Antibody substitutions at the surface of AlpA

The surface this antibody Fv covers is a short helix and its neighbouring loops, rich in basic and aromatic side chains. It belongs to AlpA, a putative DNA-binding transcriptional regulator from Nesterenkonia. Every structure and change in binding described here is computed, not measured.

Target sequence: MEAENLPPLMTTKQVSELTGIPEGSLKYFRHRGHGGPRSFALTPRAIRYSRESVLEWISERMQADEQISA

Starting Fv: VH: QVQLQQSGAELSKPGASVKMSCKASGYTFTGFDMHWIKQRPGQGLEWIGYIYPGSGRTEYNQNFKDKATLTADKSSSTAYMELSSLTSEDSAVYYCARLPPEQSYWGQGTTLTVSS VL: DIQLTQSPSSLAVSAGDNVTMSCKSSQSLLSPYDDDDSLAWYQQKPGQSPKLLIYWASTRLSGVPDRFTGSGSGTDFTLTISRVQVEDLAIYYCHQYHRLDTFGGGTKLEIK

Predicted complex (target, then binder):
């Protein structure tokens, strides 16, 4: 599945389904302000993640793992 | 399996400082907050603060801002708490912990006794 | 500062009883962005470190027996233990992580 098939703005549920990170952990990370993909409030009750931020976060984890495994 | 191994018991005098440690293993140390909690004998749990080792960011309970200093050493996966200007009220067990929403893990506790 | 008040401070029951204990928050713990409450429950057995039972008010941690049930929302939260067993003797603490962190004063459960 190619990255352009993802919504440009993703919900917490969509990020959870893509990454395998539980929604509760994503909520915790944004609540604490670190640890997961970067999020923002599109409106006061609409939390979104940009597709770019999610993909960058995934790429950083994959690169870090490759260096450890190498 | 995540383990939080805390340093040994401390005996201190009023007015001194003490620094205790919490060595983490079994997970990526820089990826999660490390919390510190105080429990005086026969008393409840009192949150002190946390450090995020990935950036060094700290947050403190207002009651501990002038008492505790939290640091972390990424290279040894070890978090530290320094308590200053000790009084008898600082005698307690101190825990390091990872707290929710992920699974919670607690160290075994470090007992501090402050006696004149 | 968000304050948590637990009640009762202690109770004693017979094995097999159902037990309910309360945690009240001075402020709503409901997330302004999500419809979840930032509240957890812990069990601390004598001589042990605390152990997480429930988080997000009602989500039971994997491996925790289903006789432990968290409920409530906003400012009023409840931990229920159905068919209490002897090994449930402990102090139970609530913990909020809505704004920084706070623990309640605890509820001591004794089994007659």
């Amino acid at each position: 599945m190619e990255a352009e098939n993802l919504p440009p703005l993703m919900t917490t549920k969509q990020v959870s389904e893509l990454t395998g990170i539980p929604e509760g952990s994503l909520k915790y990370f944004r609540h604490r302000g670190h640890g997961g993909p970067r999020s923002f409030a599109l409106t006061p009750r609409a939390i979104r993640y940009s597709r770019e931020s999610v993909l960058e976060w995934i790429s950083e984890r994959m690169q870090a793992d490759e260096q450890i495994s190498a | 399996q995540v383990q939080l191994q805390q340093s040994g018991a401390e005996l201190s005098k009023p007015g001194a400082s003490v620094k205790m440690s919490c060595k983490a293993s079994g997970y990526t140390f820089t990826g999660f907050d490390m919390h510190w909690i105080k429990q005086r004998p026969g008393q409840g749990l009192e949150w002190i603060g946390y450090i995020y080792p990935g950036s060094g960011r700290t947050e403190y309970n207002q009651n501990f801002k002038d008492k505790a200093t939290l640091t972390a050493d990424k290279s040894s996966s070890t978090a530290y708490m320094e308590l200053s200007s000790l009084t008898s009220e600082d005698s307690a067990v101190y825990y390091c912990a990872r707290l929710p929403p992920e699974q919670s893990y607690w160290g075994q506790g470090t007992t501090l006794t402050v006696s004149s | 500062d968000i304050q948590l008040t637990q009640s009762p401070s202690s109770l004693a029951v017979s094995a097999g009883d159902n037990v309910t204990m309360s945690c009240k928050s001075s402020q709503s713990l409901l997330s302004p962005y999500d419809d979840d409450d930032s509240l957890a429950w812990y069990q601390q057995k004598p001589g042990q470190s605390p152990k997480l039972l429930i988080y997000w008010a009602s989500t039971r941690l994997s491996g925790v027996p289903d006789r432990f049930t968290g409920s409530g929302s906003g400012t009023d939260f409840t931990l229920t233990i159905s068919r209490v067993q002897v090994e449930d003797l402990a102090i139970y603490y609530c913990h909020q992580y809505h704004r920084l962190d706070t623990f309640g004063g605890g509820t001591k459960l004794e089994i007659k």

The prefixes H: and L: mark the binder's heavy and light chains, each numbered sequentially, and unprefixed residues are the target's. Each step modifies the incumbent, the best design so far.

Step 1. What is the binding consequence of isoleucine in place of H:Tyr50, phenylalanine in place of L:Tyr33 and tyrosine in place of L:Asp36?

Prediction: Reduced binding, so the starting design stays. Originally H:Tyr50 rests against Arg32 and His34, L:Tyr33 meets Ala41 and Ile47, and L:Asp36 forms a salt bridge with Lys27. Removing that negative charge may hurt, but the variant has no reliable pose to inspect.

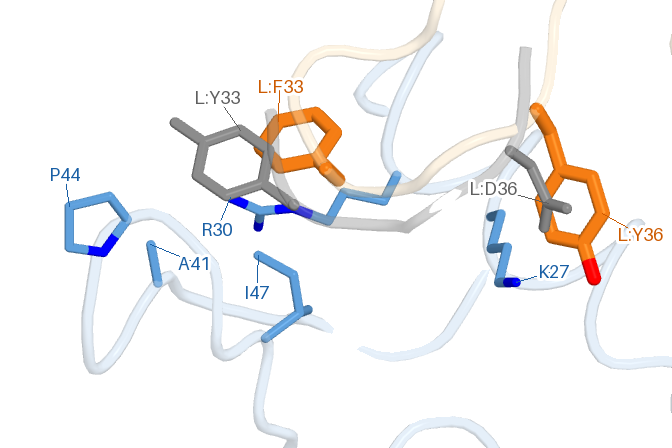
Phenylalanine in place of L:Tyr33 and tyrosine in place of L:Asp36, old side chains gray and new orange, with target Lys27, Ala41 and Ile47 in blue. The close-ups each come from a single predicted structure, whose polar contacts are dashed; the description keeps to bonds found in a majority of the models.

Step 2. Does tyrosine in place of L:Ser38 improve binding, or is it a liability?

Prediction: It improves binding and is carried forward. This CDR-L1 serine only grazes His31, whereas tyrosine lies against both Tyr28 and His31. The ring's longer reach probably outweighs the loss of the H:Asp33 hydrogen bond to Tyr28 and the L:Asp34 salt bridge with Arg30.

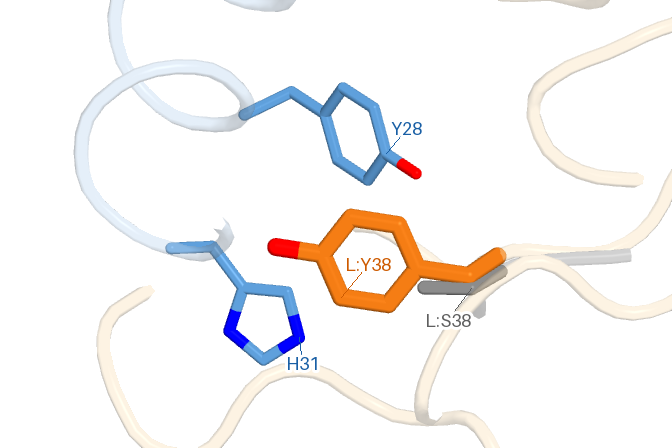
Tyrosine in place of L:Ser38 beside Tyr28 and His31, with the old binder laid onto the new pose.

Step 3. With phenylalanine in place of H:Tyr50, glutamine in place of H:Tyr52 and proline in place of H:Glu102, does the Fv bind less or more avidly?

Prediction: Far less avidly, and the incumbent stays. Its two CDR-H2 tyrosines cover His34, with H:Tyr52 also reaching Gly35, while H:Glu102 in CDR-H3 meets Pro22 and Ser25. The variant cannot be placed with confidence, leaving the cause unresolved.

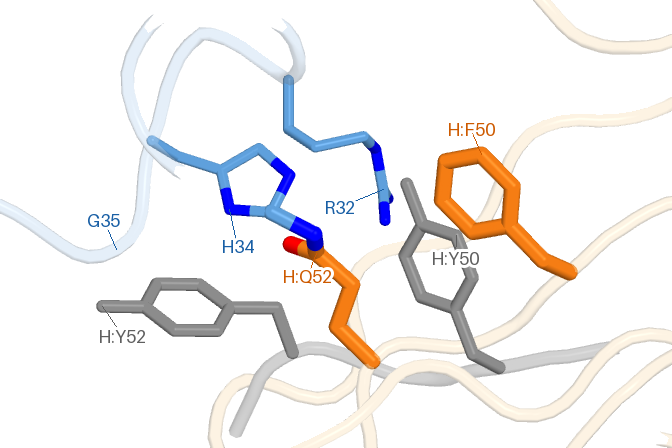
Glutamine in place of H:Tyr52 and phenylalanine in place of H:Tyr50, with Arg32, His34 and Gly35.

Step 4. What's the verdict on phenylalanine in place of L:Tyr97?

Prediction: Neutral, with binding about unchanged, so tyrosine stays. Either ring at this CDR-L3 position sits against Tyr28. A backbone hydrogen bond switches from Tyr28 to His31, and H:Asp33 regains its bond to Tyr28. The hydroxyl of L:Tyr97 appears dispensable.

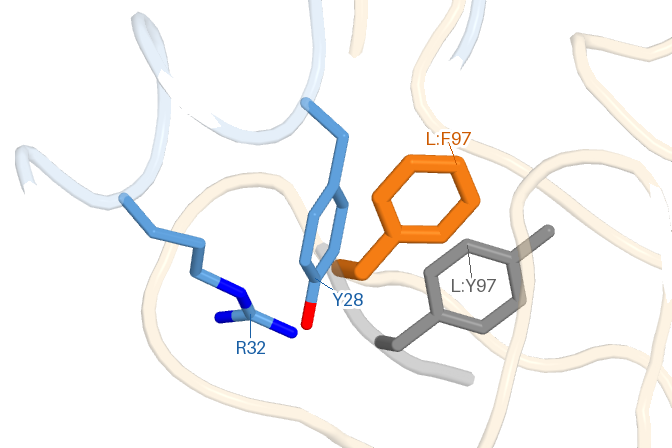
Phenylalanine in place of L:Tyr97, with Tyr28 and Arg32.

Step 5. With isoleucine in place of H:Thr28, serine in place of H:Glu102 and glutamate in place of L:Tyr97, is binding tightened or loosened?

Prediction: Greatly loosened, and the set is dropped. Isoleucine settles against Arg61, but the short serine gives up Pro22 and only brushes Ser25, and H:Arg57 leaves His34. L:Glu97 still touches Tyr28, although a carboxylate may be a poor replacement for a ring there.

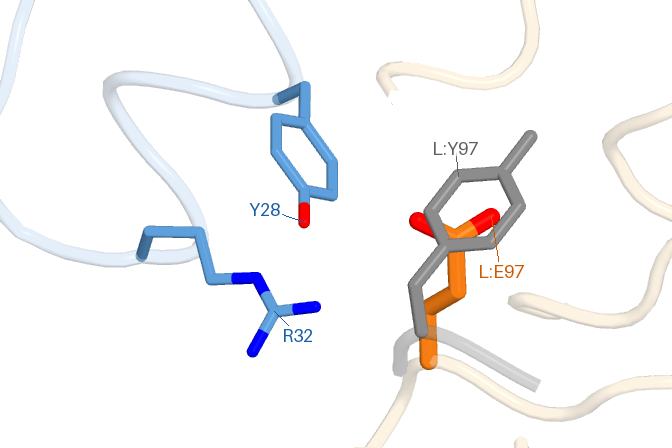
Glutamate in place of L:Tyr97, with Tyr28 and Arg32.

Step 6. How does binding respond to valine in place of H:Thr30, serine in place of H:Asp33 and glutamate in place of L:Tyr38?

Prediction: It is sharply reduced, and the incumbent stands. H:Thr30 hardly reaches Ala64, but H:Asp33 pairs with Arg32 and hydrogen-bonds to His34, and L:Tyr38 covers Tyr28 and His31. Losing the aspartate or the ring is a plausible cause, though no dependable pose emerges.

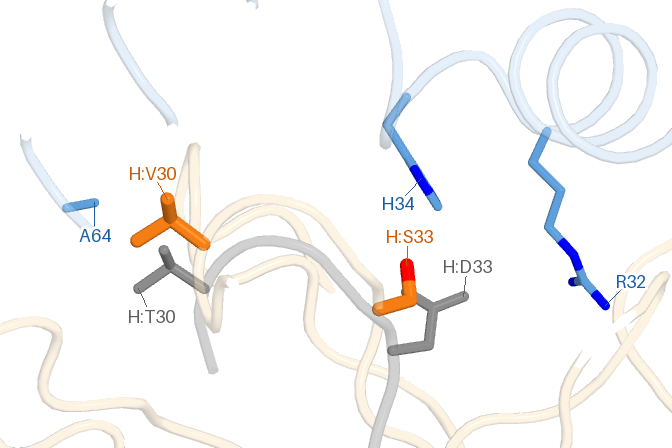
Serine in place of H:Asp33 and valine in place of H:Thr30, with Arg32, His34 and Ala64.

Step 7. Are tyrosine in place of H:Thr28, tyrosine in place of H:Phe29 and alanine in place of H:Gly31 a help or a liability?

Prediction: Neither, and they are not kept. H:Tyr28 leans on Asp65, H:Tyr29 makes no lasting contact, and H:Ala31 skims Phe29, Arg32 and Arg61. The original residues also touch the target only lightly, suggesting that this edge of CDR-H1 contributes little.

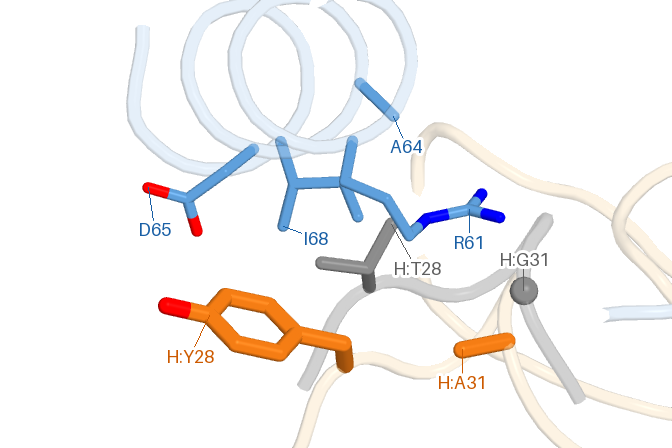
Tyrosine in place of H:Thr28 and alanine in place of H:Gly31, with Arg61, Asp65 and Ile68.

Step 8. Does a variant with arginine in place of H:Tyr27, phenylalanine in place of H:Pro100 and serine in place of L:Asp34 bind less or more avidly?

Prediction: Less avidly, so it is set aside. All three original residues make only glancing contacts. Arginine now meets Asp65, phenylalanine meets Tyr28, and serine brushes Arg45. These contacts do not explain the decline.

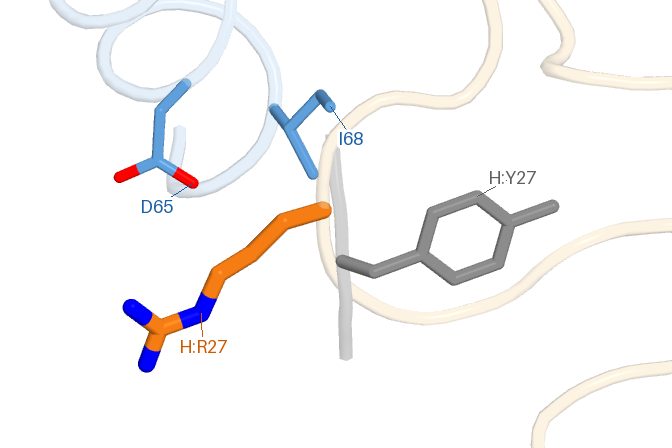
Arginine in place of H:Tyr27, with Asp65 and Ile68.

Step 9. What's the verdict on asparagine in place of H:Tyr52, phenylalanine in place of H:Pro100 and asparagine in place of H:Pro101?

Prediction: Unfavourable, with much weaker binding, and nothing is kept. In the incumbent, H:Tyr52 lies over His34 and Gly35, and H:Pro101 against Tyr28. Replacing two prolines could relax the shape of CDR-H3, but without a trustworthy pose this is conjecture.

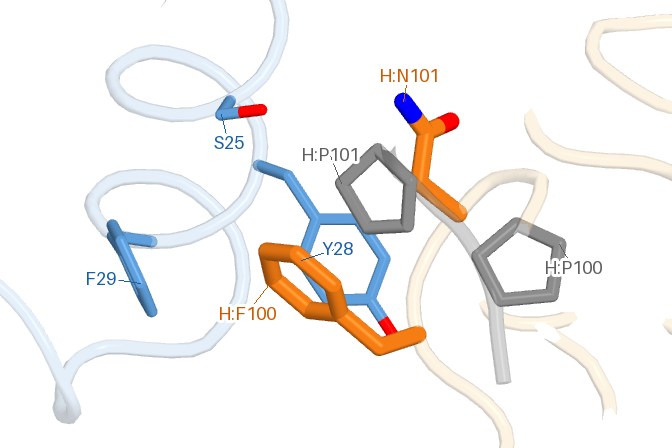
Asparagine in place of H:Pro101 and phenylalanine in place of H:Pro100, with Ser25, Tyr28 and Phe29.

Step 10. With alanine in place of H:Leu99, aspartate in place of L:Ser31 and phenylalanine in place of L:Tyr97, is binding tightened or loosened?

Prediction: Tightened, and this becomes the incumbent. Alanine in CDR-H3 nestles against Tyr28, where leucine has no stable contact, and H:Asp33 and H:His35 both gain hydrogen bonds to Tyr28. L:Phe97 trades contact with Tyr28 for a backbone bond to His31, while L:31 stays unengaged. The smaller alanine may make room for the target's ring, though its effect is not isolated.

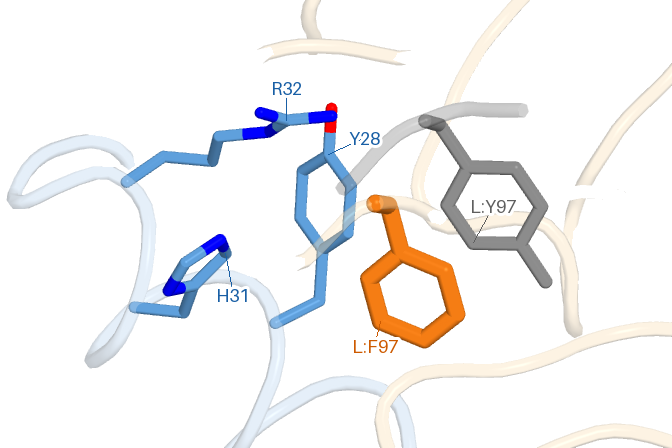
Phenylalanine in place of L:Tyr97, with Tyr28, His31 and Arg32.

Step 11. What follows for binding from aspartate in place of H:Tyr52, leucine in place of L:Tyr55 and isoleucine in place of L:Phe97?

Prediction: Greatly reduced binding, so the incumbent remains. Aspartate keeps His34 but loses the tyrosine's packing and hydrogen bond at Gly35. Leucine gives up Gly24, and although isoleucine touches Tyr28, H:Asp33 lets go of it. The cost may be spread over several sites.

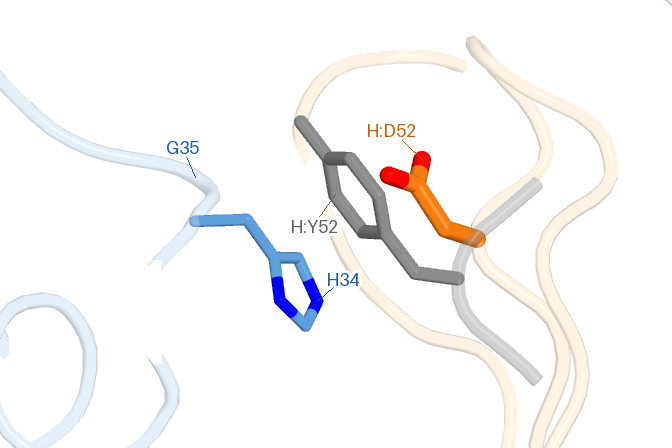
Aspartate in place of H:Tyr52, with His34 and Gly35.

Step 12. Do phenylalanine in place of H:Tyr50, aspartate in place of L:Tyr55 and isoleucine in place of L:Leu100 improve binding or impair it?

Prediction: They improve it, and all three are carried forward. Phenylalanine preserves the ring contacts with Arg32 and His34, the framework aspartate loses Gly24, and L:100 has no consistent contact either way. Elsewhere, H:Arg57 gains a hydrogen bond to His34, and L:Trp56 exchanges its bond to the Gly24 backbone for packing against Tyr28. The benefit may therefore be indirect.

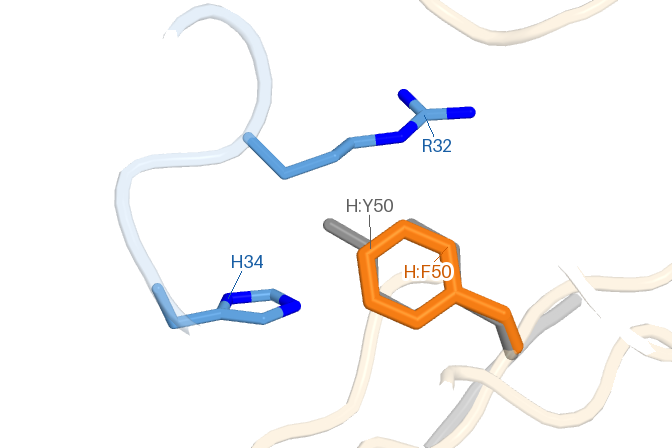
Phenylalanine in place of H:Tyr50, with Arg32 and His34.

Step 13. Given tyrosine in place of H:Phe50, leucine in place of H:Pro101 and phenylalanine in place of L:His98, is the target bound less or more avidly?

Prediction: Far less avidly, and the variant is dropped. Tyrosine retains Arg32 and His34, leucine adds contact with Ser25, and L:Phe98 adds packing against His31. However, H:Arg57 loses its hold on His34 and the Arg32 backbone, which may outweigh those additions.

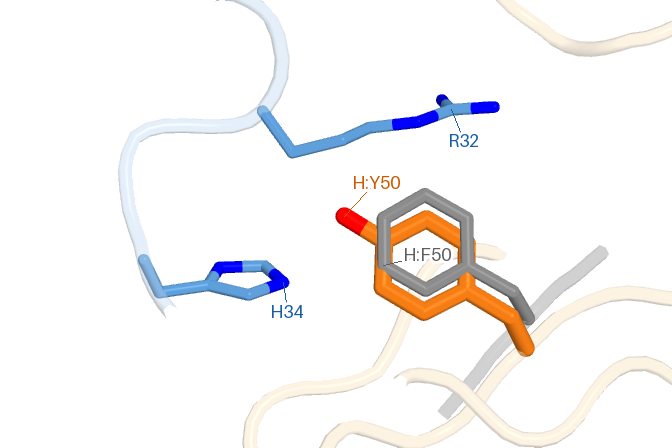
Tyrosine in place of H:Phe50, with Arg32 and His34.

Step 14. What's the verdict on tyrosine in place of H:Phe32, glutamate in place of L:Pro32 and leucine in place of L:Tyr33?

Prediction: Neutral, leaving the incumbent in place. H:Tyr32 gains contact with Phe29, while L:Glu32 loses the proline's backbone hydrogen bond to Arg45. L:Leu33 keeps its own bond to Arg45, which joins two backbones and so probably needs no particular side chain.

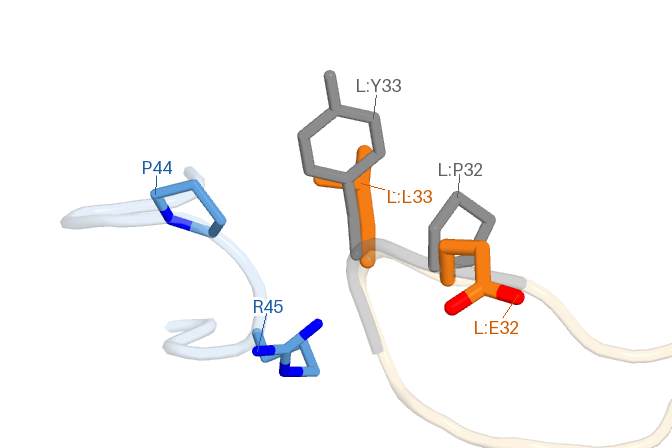
Leucine in place of L:Tyr33 and glutamate in place of L:Pro32, with Pro44 and Arg45.

Step 15. With alanine in place of H:Pro100, is binding tightened or loosened?

Prediction: Loosened, so proline stays. In this incumbent it fits against Ser25, Tyr28 and Phe29, and alanine holds none of them. The pose shifts, creating a salt bridge between H:Glu59 and Arg32 but breaking hydrogen bonds from H:His35 to Tyr28 and H:Arg57 to His34. Proline's rigid ring likely supplies both packing and loop shape.

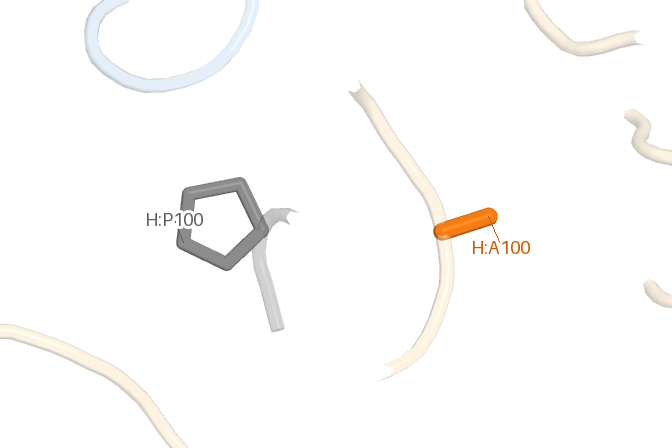
Alanine in place of H:Pro100, with the old binder laid onto the new pose.

Step 16. What is the binding consequence of tryptophan in place of H:Phe50, leucine in place of H:Ala99 and glutamate in place of L:Asp35?

Prediction: Much reduced binding, and the set is rejected. Tryptophan still meets Arg32 and His34, and glutamate still pairs with Arg45. Leucine lacks alanine's contact with Tyr28, and the H:Asp33 and H:His35 bonds to that ring disappear. This mirrors step 10 and suggests, without proving, that H:99 needs to be small.

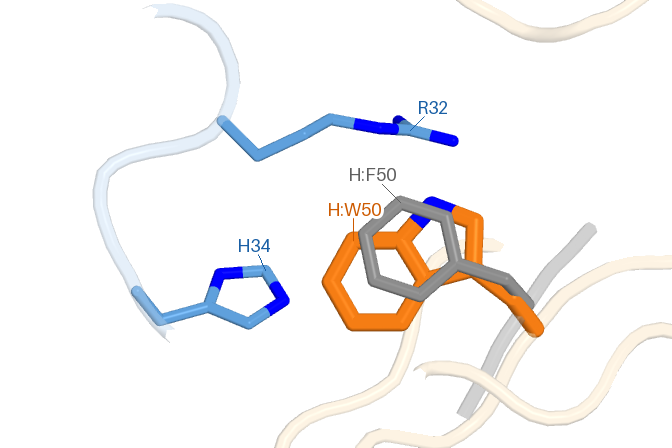
Tryptophan in place of H:Phe50, with Arg32 and His34.

The best design overall comes from step 12 and is predicted to bind far better than the start. Its substituted residues are H:Phe50, H:Ala99, L:Asp31, L:Tyr38, L:Asp55, L:Phe97 and L:Ile100.

Final Fv: VH: QVQLQQSGAELSKPGASVKMSCKASGYTFTGFDMHWIKQRPGQGLEWIGFIYPGSGRTEYNQNFKDKATLTADKSSSTAYMELSSLTSEDSAVYYCARAPPEQSYWGQGTTLTVSS VL: DIQLTQSPSSLAVSAGDNVTMSCKSSQSLLDPYDDDDYLAWYQQKPGQSPKLLIDWASTRLSGVPDRFTGSGSGTDFTLTISRVQVEDLAIYYCHQFHRIDTFGGGTKLEIK

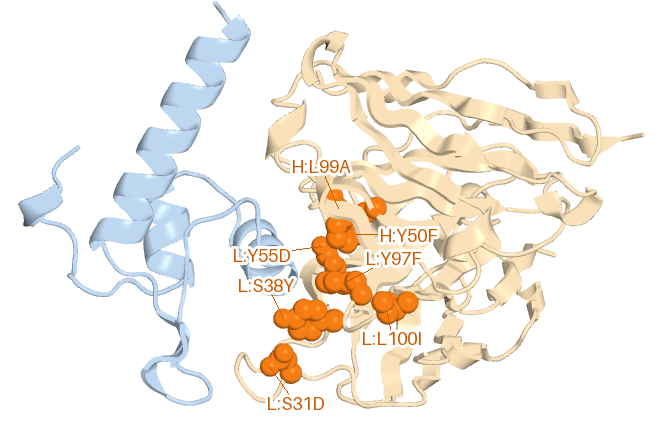
The whole final complex, with the target pale blue, the binder pale orange and side chains that differ from the start as orange spheres.

What does this target want from a binder?

The predictions favour a close fit around Tyr28 and His31. That means tyrosine at L:38 and proline at H:100, each supported by a single substitution, and probably a small residue at H:99, with H:Asp33 and H:His35 hydrogen-bonding to Tyr28. L:Trp56 adds a broad ring against the helix, and either tyrosine or phenylalanine serves at L:97.

Around Arg32, His34 and Gly35, they favour phenylalanine at H:50 and tyrosine at H:52, backed by H:Arg57. Acidic residues at L:34, L:35, L:36 and L:101 answer Arg30, Arg45, Lys27 and Arg32 respectively, while H:Glu102 reaches Pro22 and Ser25.

The predictions discourage replacing H:Pro100. On the less direct evidence of grouped substitutions, they also discourage bulk at H:99, non-aromatic residues at H:50, H:52, L:38 or L:97, and giving up H:Pro101 or the interface acids. Extra contacts at the edge of CDR-H1 bring no evident gain.